Biochemist: Our target is a TerB family tellurite resistance protein from the bacterium Spirosoma, and the binder is a nanobody. It covers a helical face of the target where greasy side chains sit among charged ones. In this conversation, structures and binding effects alike are computed, not measured. Numbering simply runs along each chain as shown.

Target sequence: MYSPEISLGFGSIVYALSKLDGHVQKEETQIAQFLLSEGPHSALALSGYFLRESVQESAEDAYAFGMRRLIDKRAELTERTKRRFVTILLRVARSHEGMSPAELLFIRTFWRDIQPL

Starting nanobody: QVQLVESGGGLVQAGGSLRLSCAASGSTSGILEMGWYRQAPGKQRELVATINKFGVIKYADSVKGRFTISRDNAKNTVYLQMNSLKPEDTAVYYCRHKFFTSSGTEAYWGQGTQVTVSS

Predicted complex (target, then binder):
Amino acid sequence: MYSPEISLGFGSIVYALSKLDGHVQKEETQIAQFLLSEGPHSALALSGYFLRESVQESAEDAYAFGMRRLIDKRAELTERTKRRFVTILLRVARSHEGMSPAELLFIRTFWRDIQPL
Amino acid sequence: QVQLVESGGGLVQAGGSLRLSCAASGSTSGILEMGWYRQAPGKQRELVATINKFGVIKYADSVKGRFTISRDNAKNTVYLQMNSLKPEDTAVYYCRHKFFTSSGTEAYWGQGTQVTVSS
């Protein structure tokens, strides 16, 4: 499966989605934890998420960190993996009270940015 | 090599309006966030408004409802529409852009534009 670096990076991207409006919702955190725990290198994916939450990293900085990890390891990103990442983001965004316009734009932006990798 | 150029500052009476512009030139791919900060004499520079790559907007509480940030991505330009101006809005206004680079993220600042609101 893909290397630990991708798991770390994706955990950071899930955090960036959760942080978009400046507040991380408890239900979003619970779903993110569950979904990241099912993937490869889950301890690192969770660290990518919760370390950033502990220091209240901005969404844009967390996105940049995560994308750098994915870009550096792009040879390991299959189309199936890219689609699974988007599916996880959709499930986190819809976990409680529906998806905001900002969350939709985030996910569209991520898909656009990851497609050429 | 990014250069940020602010324009639109000046002197205006209380209750008036101004529109600031900040155009980015040079290597402008990878913009993560654009925004406005201000610094009054003897005070620390403070955030006024930001808009990030995902369209998420933040305002300082002191300007909510009076100021509107917007952008034109095709021109790499961010705007600040300032309505119902008050003397306490008097400051040098700086634009700031944050970029995704090979070494992480980097921030660039403009030279600043003076806004003076007279009573």

What does each loop do on that surface at the start?

Structural biologist: In the modelled complex, CDR2 covers the greasy part. Binder F54 rests on target L20, Y63, F106 and T109, V56 touches L20, and K53 pairs with D113 while sitting near the like-charged R112. In CDR3, F100 lies against A64, M67, R68 and I71, and K98 forms a salt bridge with D61. In CDR1, E33 sits close to E60, acid facing acid. This is our first parent sequence, the one each new design is compared with until another replaces it.

Biochemist: The first design swaps F to G at position 54, in CDR2, and S to W at position 102, in CDR3. How does it compare?

Structural biologist: It is predicted to bind far worse, so the parent sequence stays. The model no longer places the complex with confidence, which leaves no new contacts to read. F54 had filled a greasy patch, while S102 only grazed R68. Glycine has no side chain to cover that patch, a likely cause, though W102 could share the blame.

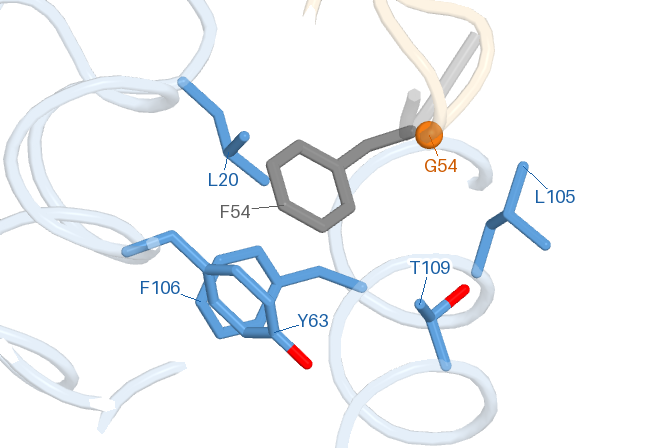
Swap of F to G at position 54, near target residues L20, Y63, F106 and T109; the old side chain is gray, the new one orange and the target's residues blue. These views use one predicted model apiece and draw its polar contacts as dashes; the text follows the consensus of the predictions, so the two can differ.

Biochemist: Next, V to I at position 56 in CDR2, on its own.

Structural biologist: This one comes out behind in the prediction, and V56 is kept. Valine touches target L20; isoleucine touches A102 instead. Elsewhere, binder L32 gains contact with A64 and K53 with Y63, so the contacts don't clearly explain the loss. Perhaps the slightly bulkier side chain fits less well beside L20.

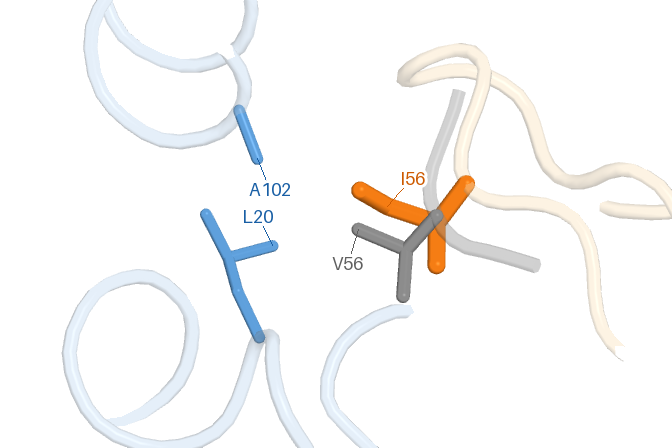
Swap of V to I at position 56, with target residues L20 and A102.

Biochemist: Now a pair: E to Y at position 33 in CDR1, and F to E at position 100 in CDR3.

Structural biologist: The pair is disfavored by the calculation, and neither swap is carried forward. Y33 lies against target E60, where the old glutamate faced a like charge. E100 gains a salt bridge with R68 and still touches A64, but contact with M67 and I71 goes, as does the hydrogen bond from the backbone of binder T101 to R68. Trading a greasy ring for a charge probably costs more than the salt bridge returns, but the two swaps can't be separated.

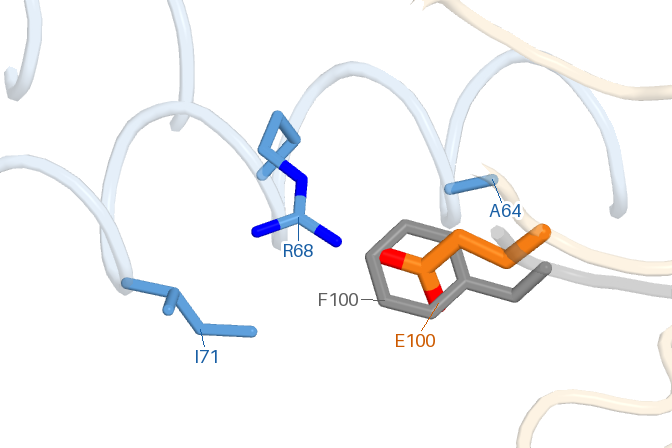
Swap of F to E at position 100, with target residues A64, R68 and I71.

Biochemist: Three swaps in CDR2: N to V at position 52, G to N at position 55 and V to K at position 56.

Structural biologist: Predicted affinity is far lower, and the parent sequence is unchanged. No reliable placement comes out of the model. Before the swaps, N52 and G55 made only marginal contact, with E60 and L105, while V56 lay on L20. A charged lysine is a poor match for leucine, which may contribute, but any of the three could be responsible.

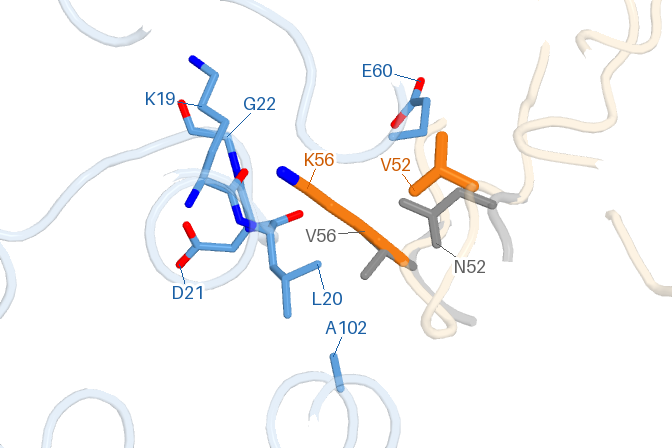
Swaps of N to V at position 52 and V to K at position 56, near target residues L20, E60 and A102.

Biochemist: G to N at position 55 again, this time with F to M at position 100.

Structural biologist: This design is predicted to bind better and becomes the parent sequence, carrying N55 and M100. N55 now packs against target L105, which glycine hardly reached. M100 keeps A64 but gives up M67, R68 and I71. Binder L32 also gains A64, and K53 gains Y63. The asparagine's extra reach may help, yet the prediction doesn't say which swap earns the gain.

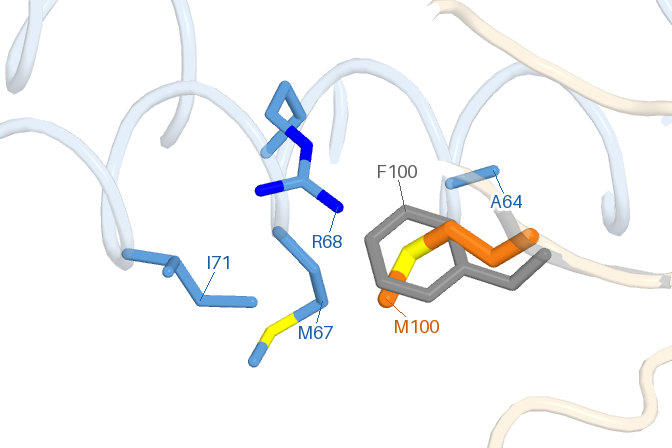
Swap of F to M at position 100, with target residues A64, M67, R68 and I71.

Biochemist: Back to position 54, F to E, together with S to N at position 102.

Structural biologist: It falls far behind in the prediction, so both original residues remain. The modelled complex can't be trusted in detail. F54 had been covering L20, Y63, F106 and T109, and a negative charge is ill suited to so greasy a patch. That is the likelier problem, although N102 came along too.

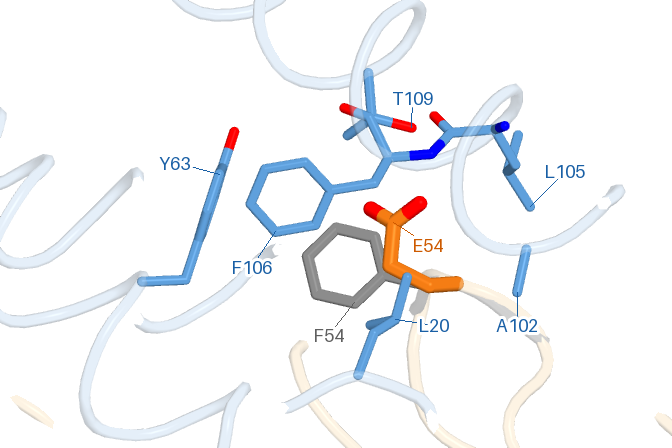
Swap of F to E at position 54, near target residues L20, Y63, F106 and T109.

Biochemist: Three at once: L to P at position 32 in CDR1, K to E at position 53 in CDR2, and S to T at position 102 in CDR3.

Structural biologist: The calculation strongly disfavors this trio, and none of it is kept. Again there is no dependable pose. In the parent sequence, L32 touches A64, and K53 touches Y63 and pairs with D113. Glutamate would bring a like charge towards D113, one plausible cause, but proline in CDR1 could matter just as much.

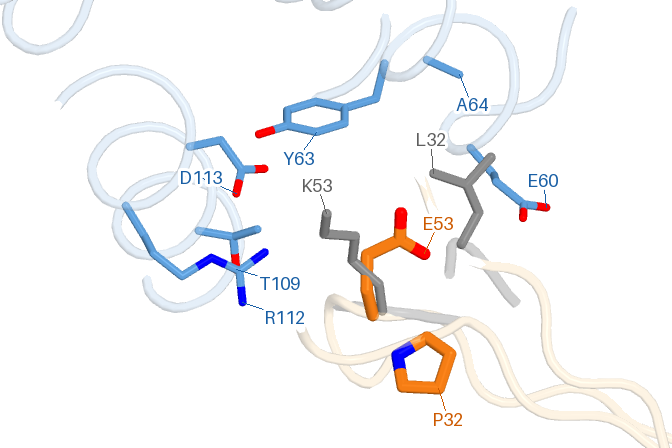
Swaps of L to P at position 32 and K to E at position 53, with target residues Y63, A64, R112 and D113.

Biochemist: N to S at position 52, K to R at position 53 and M to L at position 100.

Structural biologist: Predicted binding drops sharply, and the parent sequence holds. In it, N52 both hydrogen-bonds to and packs against target E60, K53 pairs with D113, and M100 touches A64. The model gives no confident arrangement for the replacements. Serine is shorter than asparagine and may not reach E60 as well, but the three swaps can't be told apart.

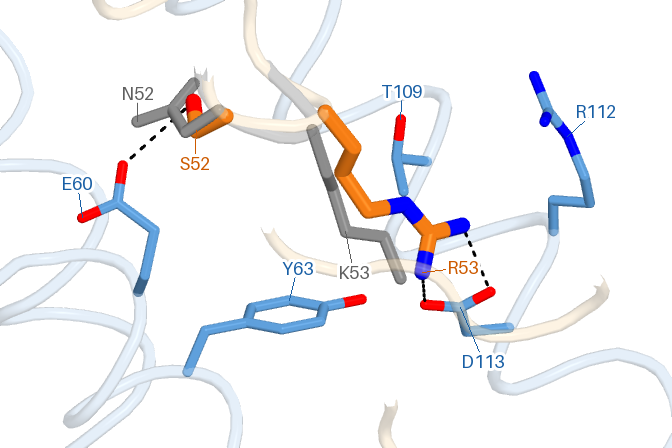
Swaps of N to S at position 52 and K to R at position 53, with target residues E60, Y63, R112 and D113.

Biochemist: Two in CDR3: M to I at position 100 and S to Y at position 102.

Structural biologist: This is also predicted to bind far worse, so M100 and S102 stay. Here the pose survives, and it looks much the same: I100 still touches A64, and Y102 grazes R68 just as serine did. The one listed loss is N52's packing against E60. Those contacts don't account for so large a drop.

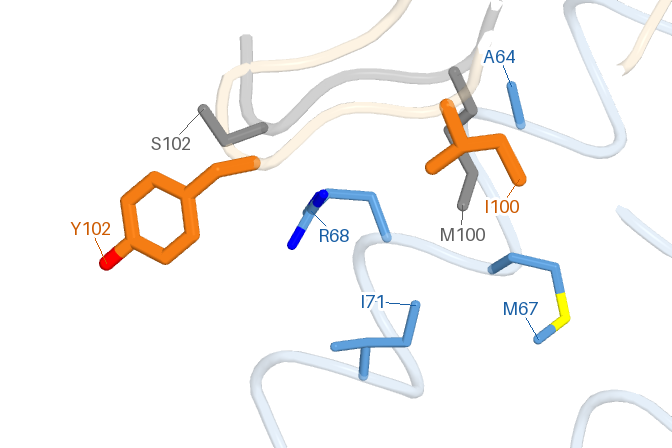
Swaps of M to I at position 100 and S to Y at position 102, with target residues A64, M67, R68 and I71.

Biochemist: A single swap, K to L at position 53.

Structural biologist: It is favored by the calculation, and L53 joins the parent sequence. The salt bridge with D113 disappears, but so does the like charge near R112. L53 packs on target E60 and Y63, and binder L32 now touches E60 as well. With only one swap made, the gain belongs to it; greasy contact with Y63 seems to suit this spot better than a charge with mixed neighbors.

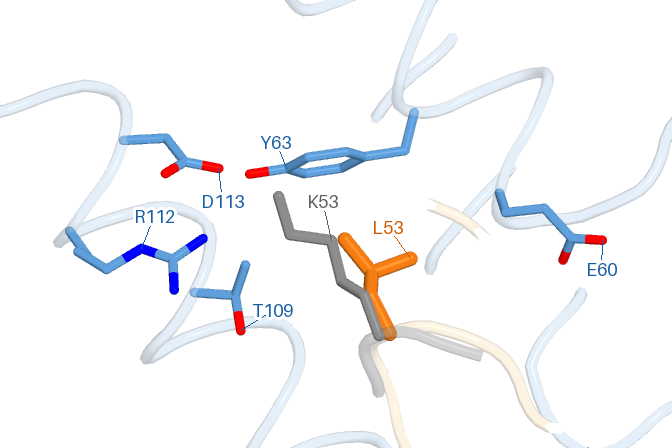
Swap of K to L at position 53, with target residues E60, Y63, R112 and D113.

Biochemist: Two neighbors in CDR2: L to A at position 53 and F to I at position 54.

Structural biologist: Predicted affinity is much lower, and both parent residues are retained. The complex is no longer confidently modelled. L53 had covered E60 and Y63, and F54 the patch around L20 and F106. Both replacements stay greasy but are smaller, so lost coverage is a reasonable guess. How much each contributes is unknown.

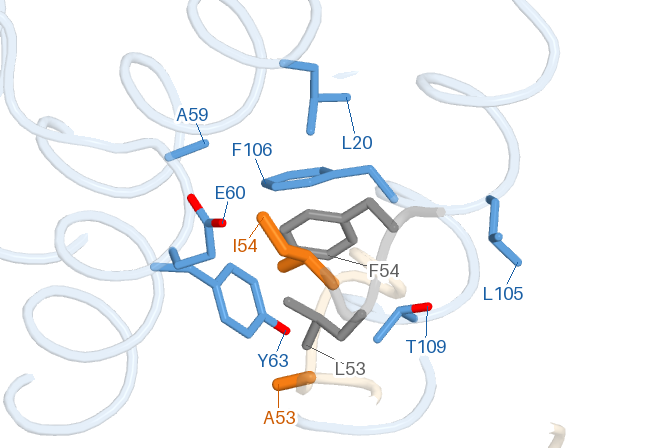
Swaps of L to A at position 53 and F to I at position 54, with target residues L20, E60, Y63 and F106.

Biochemist: S to E at position 103 in CDR3.

Structural biologist: The prediction barely moves, and S103 stays in the parent sequence. Neither serine nor glutamate holds any steady contact with the target, which fits the flat result. M100 picks up M67, with no visible benefit.

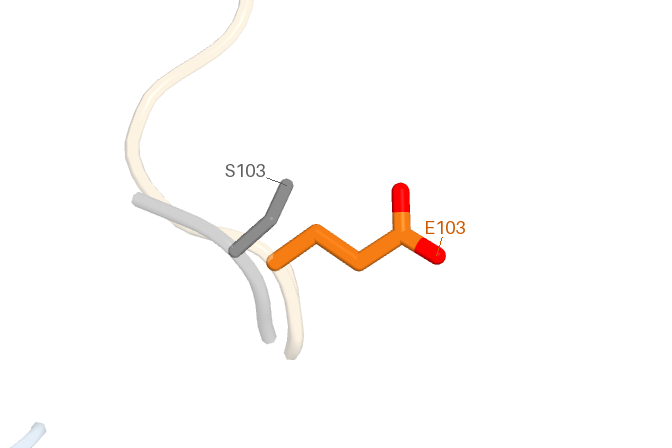
Swap of S to E at position 103, with no target residue close enough to be drawn.

Biochemist: L to F at position 32 in CDR1, alone.

Structural biologist: It comes out far behind in the prediction, so L32 stays. Leucine touches target E60 and A64, while the phenylalanine version has no trustworthy pose. This is a single swap, so the loss is its own. Both residues are greasy, which points to size or shape; the bulkier ring may not fit here.

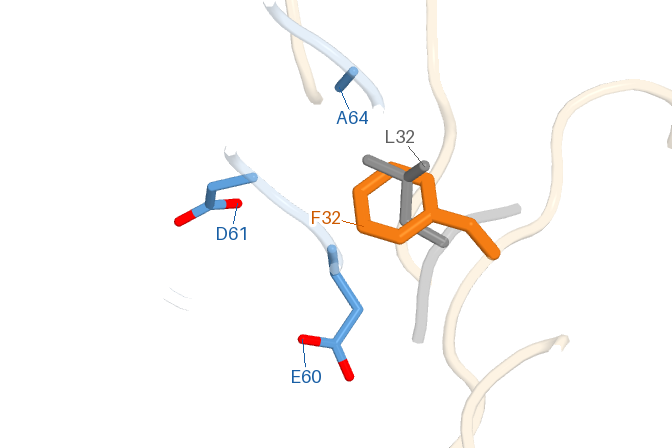
Swap of L to F at position 32, with target residues E60, D61 and A64.

Biochemist: Three swaps: E to K at position 33 in CDR1, then T to N at position 105 and E to V at position 106, both in CDR3.

Structural biologist: This design comes out ahead, and all three swaps enter the parent sequence. K33 forms a salt bridge with target E60, where glutamate had faced a like charge. N105 hydrogen-bonds to D61 and R68, which threonine only brushed. V106, like the glutamate before it, has no steady contact, and M100 gains M67. Reversing the charge opposite E60 is an appealing explanation, but the credit can't be divided.

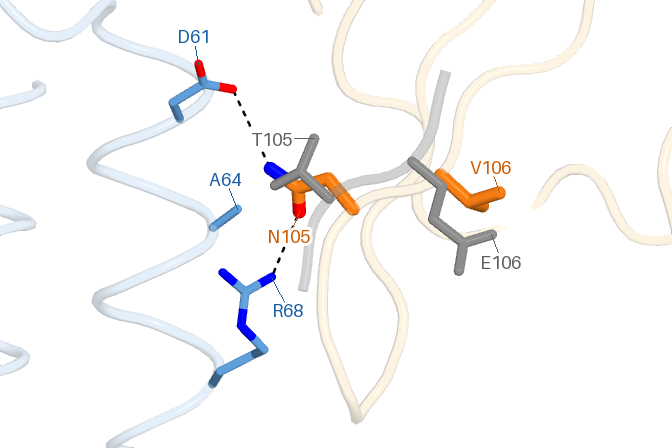
Swaps of T to N at position 105 and E to V at position 106, with target residues D61, A64 and R68.

Biochemist: N to Q at position 52 in CDR2, by itself.

Structural biologist: The swap is predicted to bind far worse, and N52 remains. Glutamine has the same amide on a longer side chain. It still packs on target E60 but loses the hydrogen bond. Around it, K33 loses its salt bridge with E60, L53 trades E60 for T109, and V56 lets go of L20. New contacts from G30 to D113 and M100 to I71 don't make up for this. The extra length probably disturbs the whole arrangement around E60.

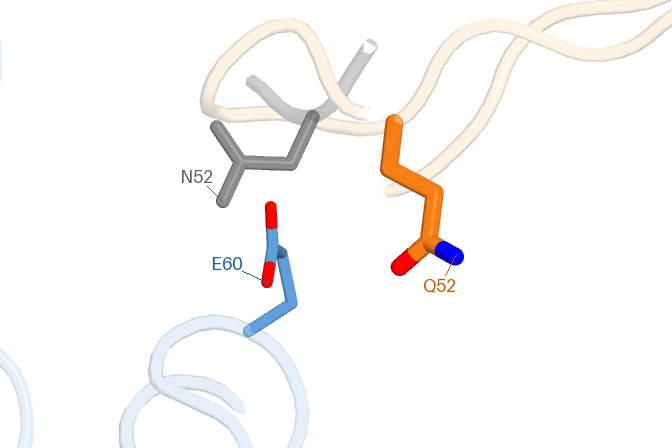
Swap of N to Q at position 52, with target residue E60.

Biochemist: L to K at position 32, F to L at position 54 and G to Q at position 104.

Structural biologist: The calculation puts this far behind, and nothing carries over. No confident pose remains to compare. L32 had touched E60 and A64, F54 the greasy patch, and G104 only the edge of R68. Leucine at position 54 is greasy but lacks the flat aromatic ring, which may matter; the other two swaps leave that unproven.

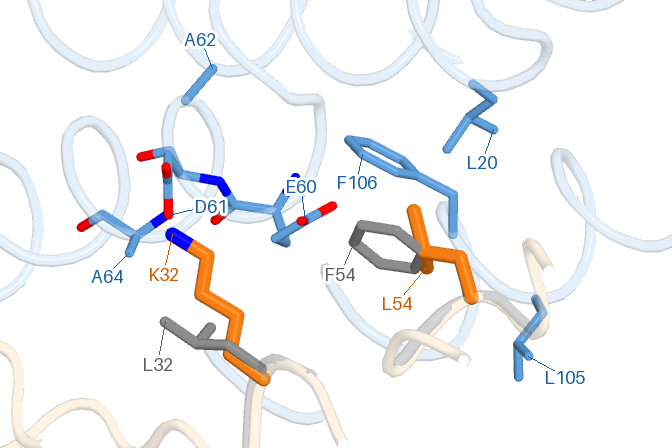
Swaps of L to K at position 32 and F to L at position 54, near target residues L20, E60, A64 and F106.

Biochemist: G to S at position 104, alone.

Structural biologist: Predicted affinity is essentially unchanged, so G104 stays. The backbones of both S104 and S102 now hydrogen-bond to target R68, yet the prediction shows no gain from them. The contacts don't say why.

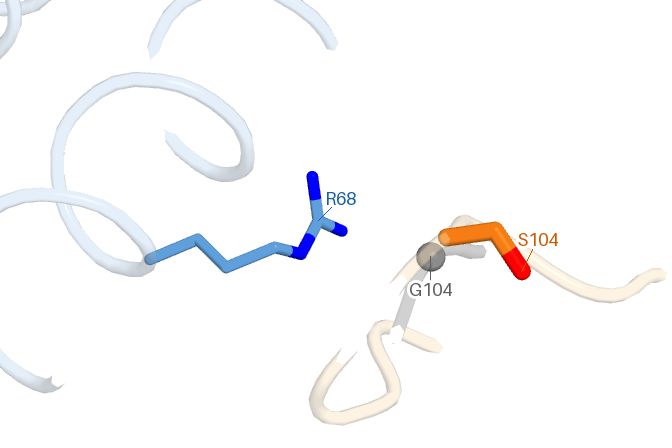
Swap of G to S at position 104, with target residue R68.

Biochemist: L to W at position 53, F to R at position 54 and S to G at position 102.

Structural biologist: Predicted binding is far weaker, and the parent sequence stands. The model can't settle on a pose. F54 had lain on L20, Y63, F106 and T109, where arginine's charge is a poor match. That is a likely contributor, but W53 and G102 are untested on their own.

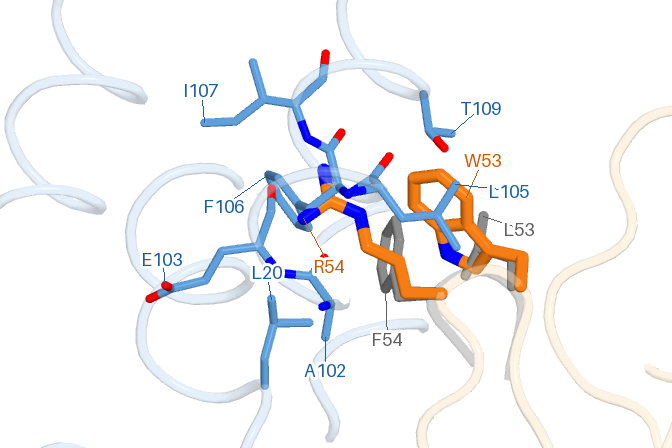
Swaps of L to W at position 53 and F to R at position 54, near target residues L20, L105, F106 and T109.

Biochemist: T to Y at position 101 and N to K at position 105, both in CDR3.

Structural biologist: This pair is strongly disfavored, and both parent residues stay. K105 makes a salt bridge with target D61 but loses the hydrogen bond to R68, perhaps because both carry positive charge. Y101 only grazes R68, as threonine did, and M100 loses M67. Which swap does the damage is unresolved.

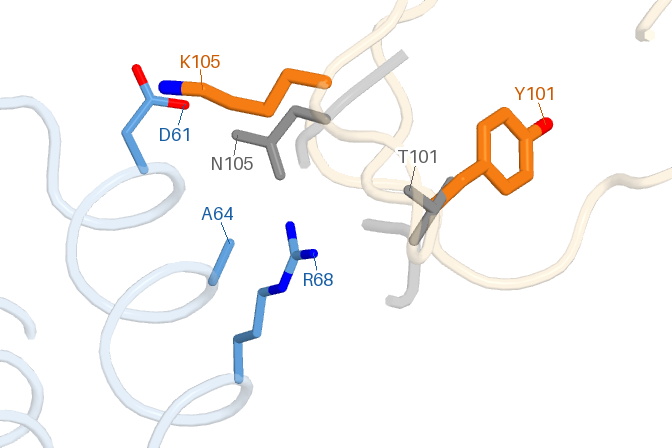
Swaps of T to Y at position 101 and N to K at position 105, with target residues D61, A64 and R68.

Biochemist: Which sequence comes out best overall?

Structural biologist: The parent sequence as it now stands, with K33, L53, N55, M100, N105 and V106. It is predicted to bind far better than the starting nanobody, and its modelled interface is confident.

Best design: QVQLVESGGGLVQAGGSLRLSCAASGSTSGILKMGWYRQAPGKQRELVATINLFNVIKYADSVKGRFTISRDNAKNTVYLQMNSLKPEDTAVYYCRHKFMTSSGNVAYWGQGTQVTVSS

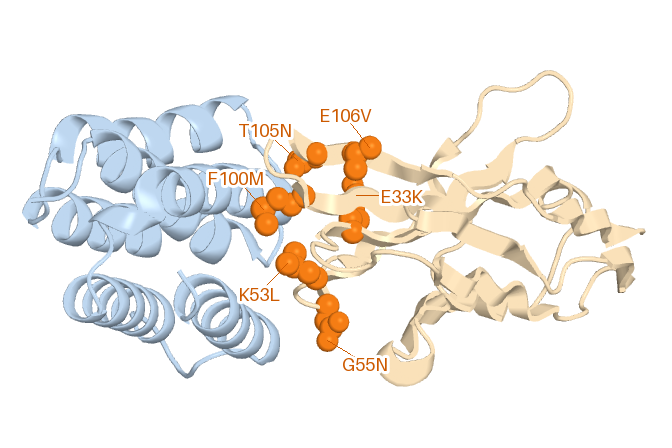
The whole complex, target pale blue and binder pale orange, with the side chains that differ from the start shown as orange spheres.

Biochemist: So what does this target want from a binder?

Structural biologist: The predictions favor a greasy, well-fitted CDR2. Keep F at position 54 over L20, Y63, F106 and T109: glycine, glutamate, isoleucine, leucine and arginine all fall far behind there, though always alongside other swaps. L at position 53 beats K on its own, while A and W fail in company. V at position 56 is preferred to I beside L20.

Around E60, shape and polarity both count. N at position 52 hydrogen-bonds to it, and the longer Q alone is costly. L at position 32 should not become F. K at position 33 suits E60's charge, but it arrived with N105 and V106, so its own share is unknown.

In CDR3, N at position 105 reaches both D61 and R68, and K98 pairs with D61, though K98 was never varied. M at position 100 and N at position 55 improved the prediction together, so neither has individual proof. Positions 103 and 104 tolerate the single swaps to E and S but gain nothing. Position 102 changed only in company, so it remains an open question.

What to avoid, then, is charge or lost bulk over the greasy patch, extra length at position 52 and extra bulk at position 32.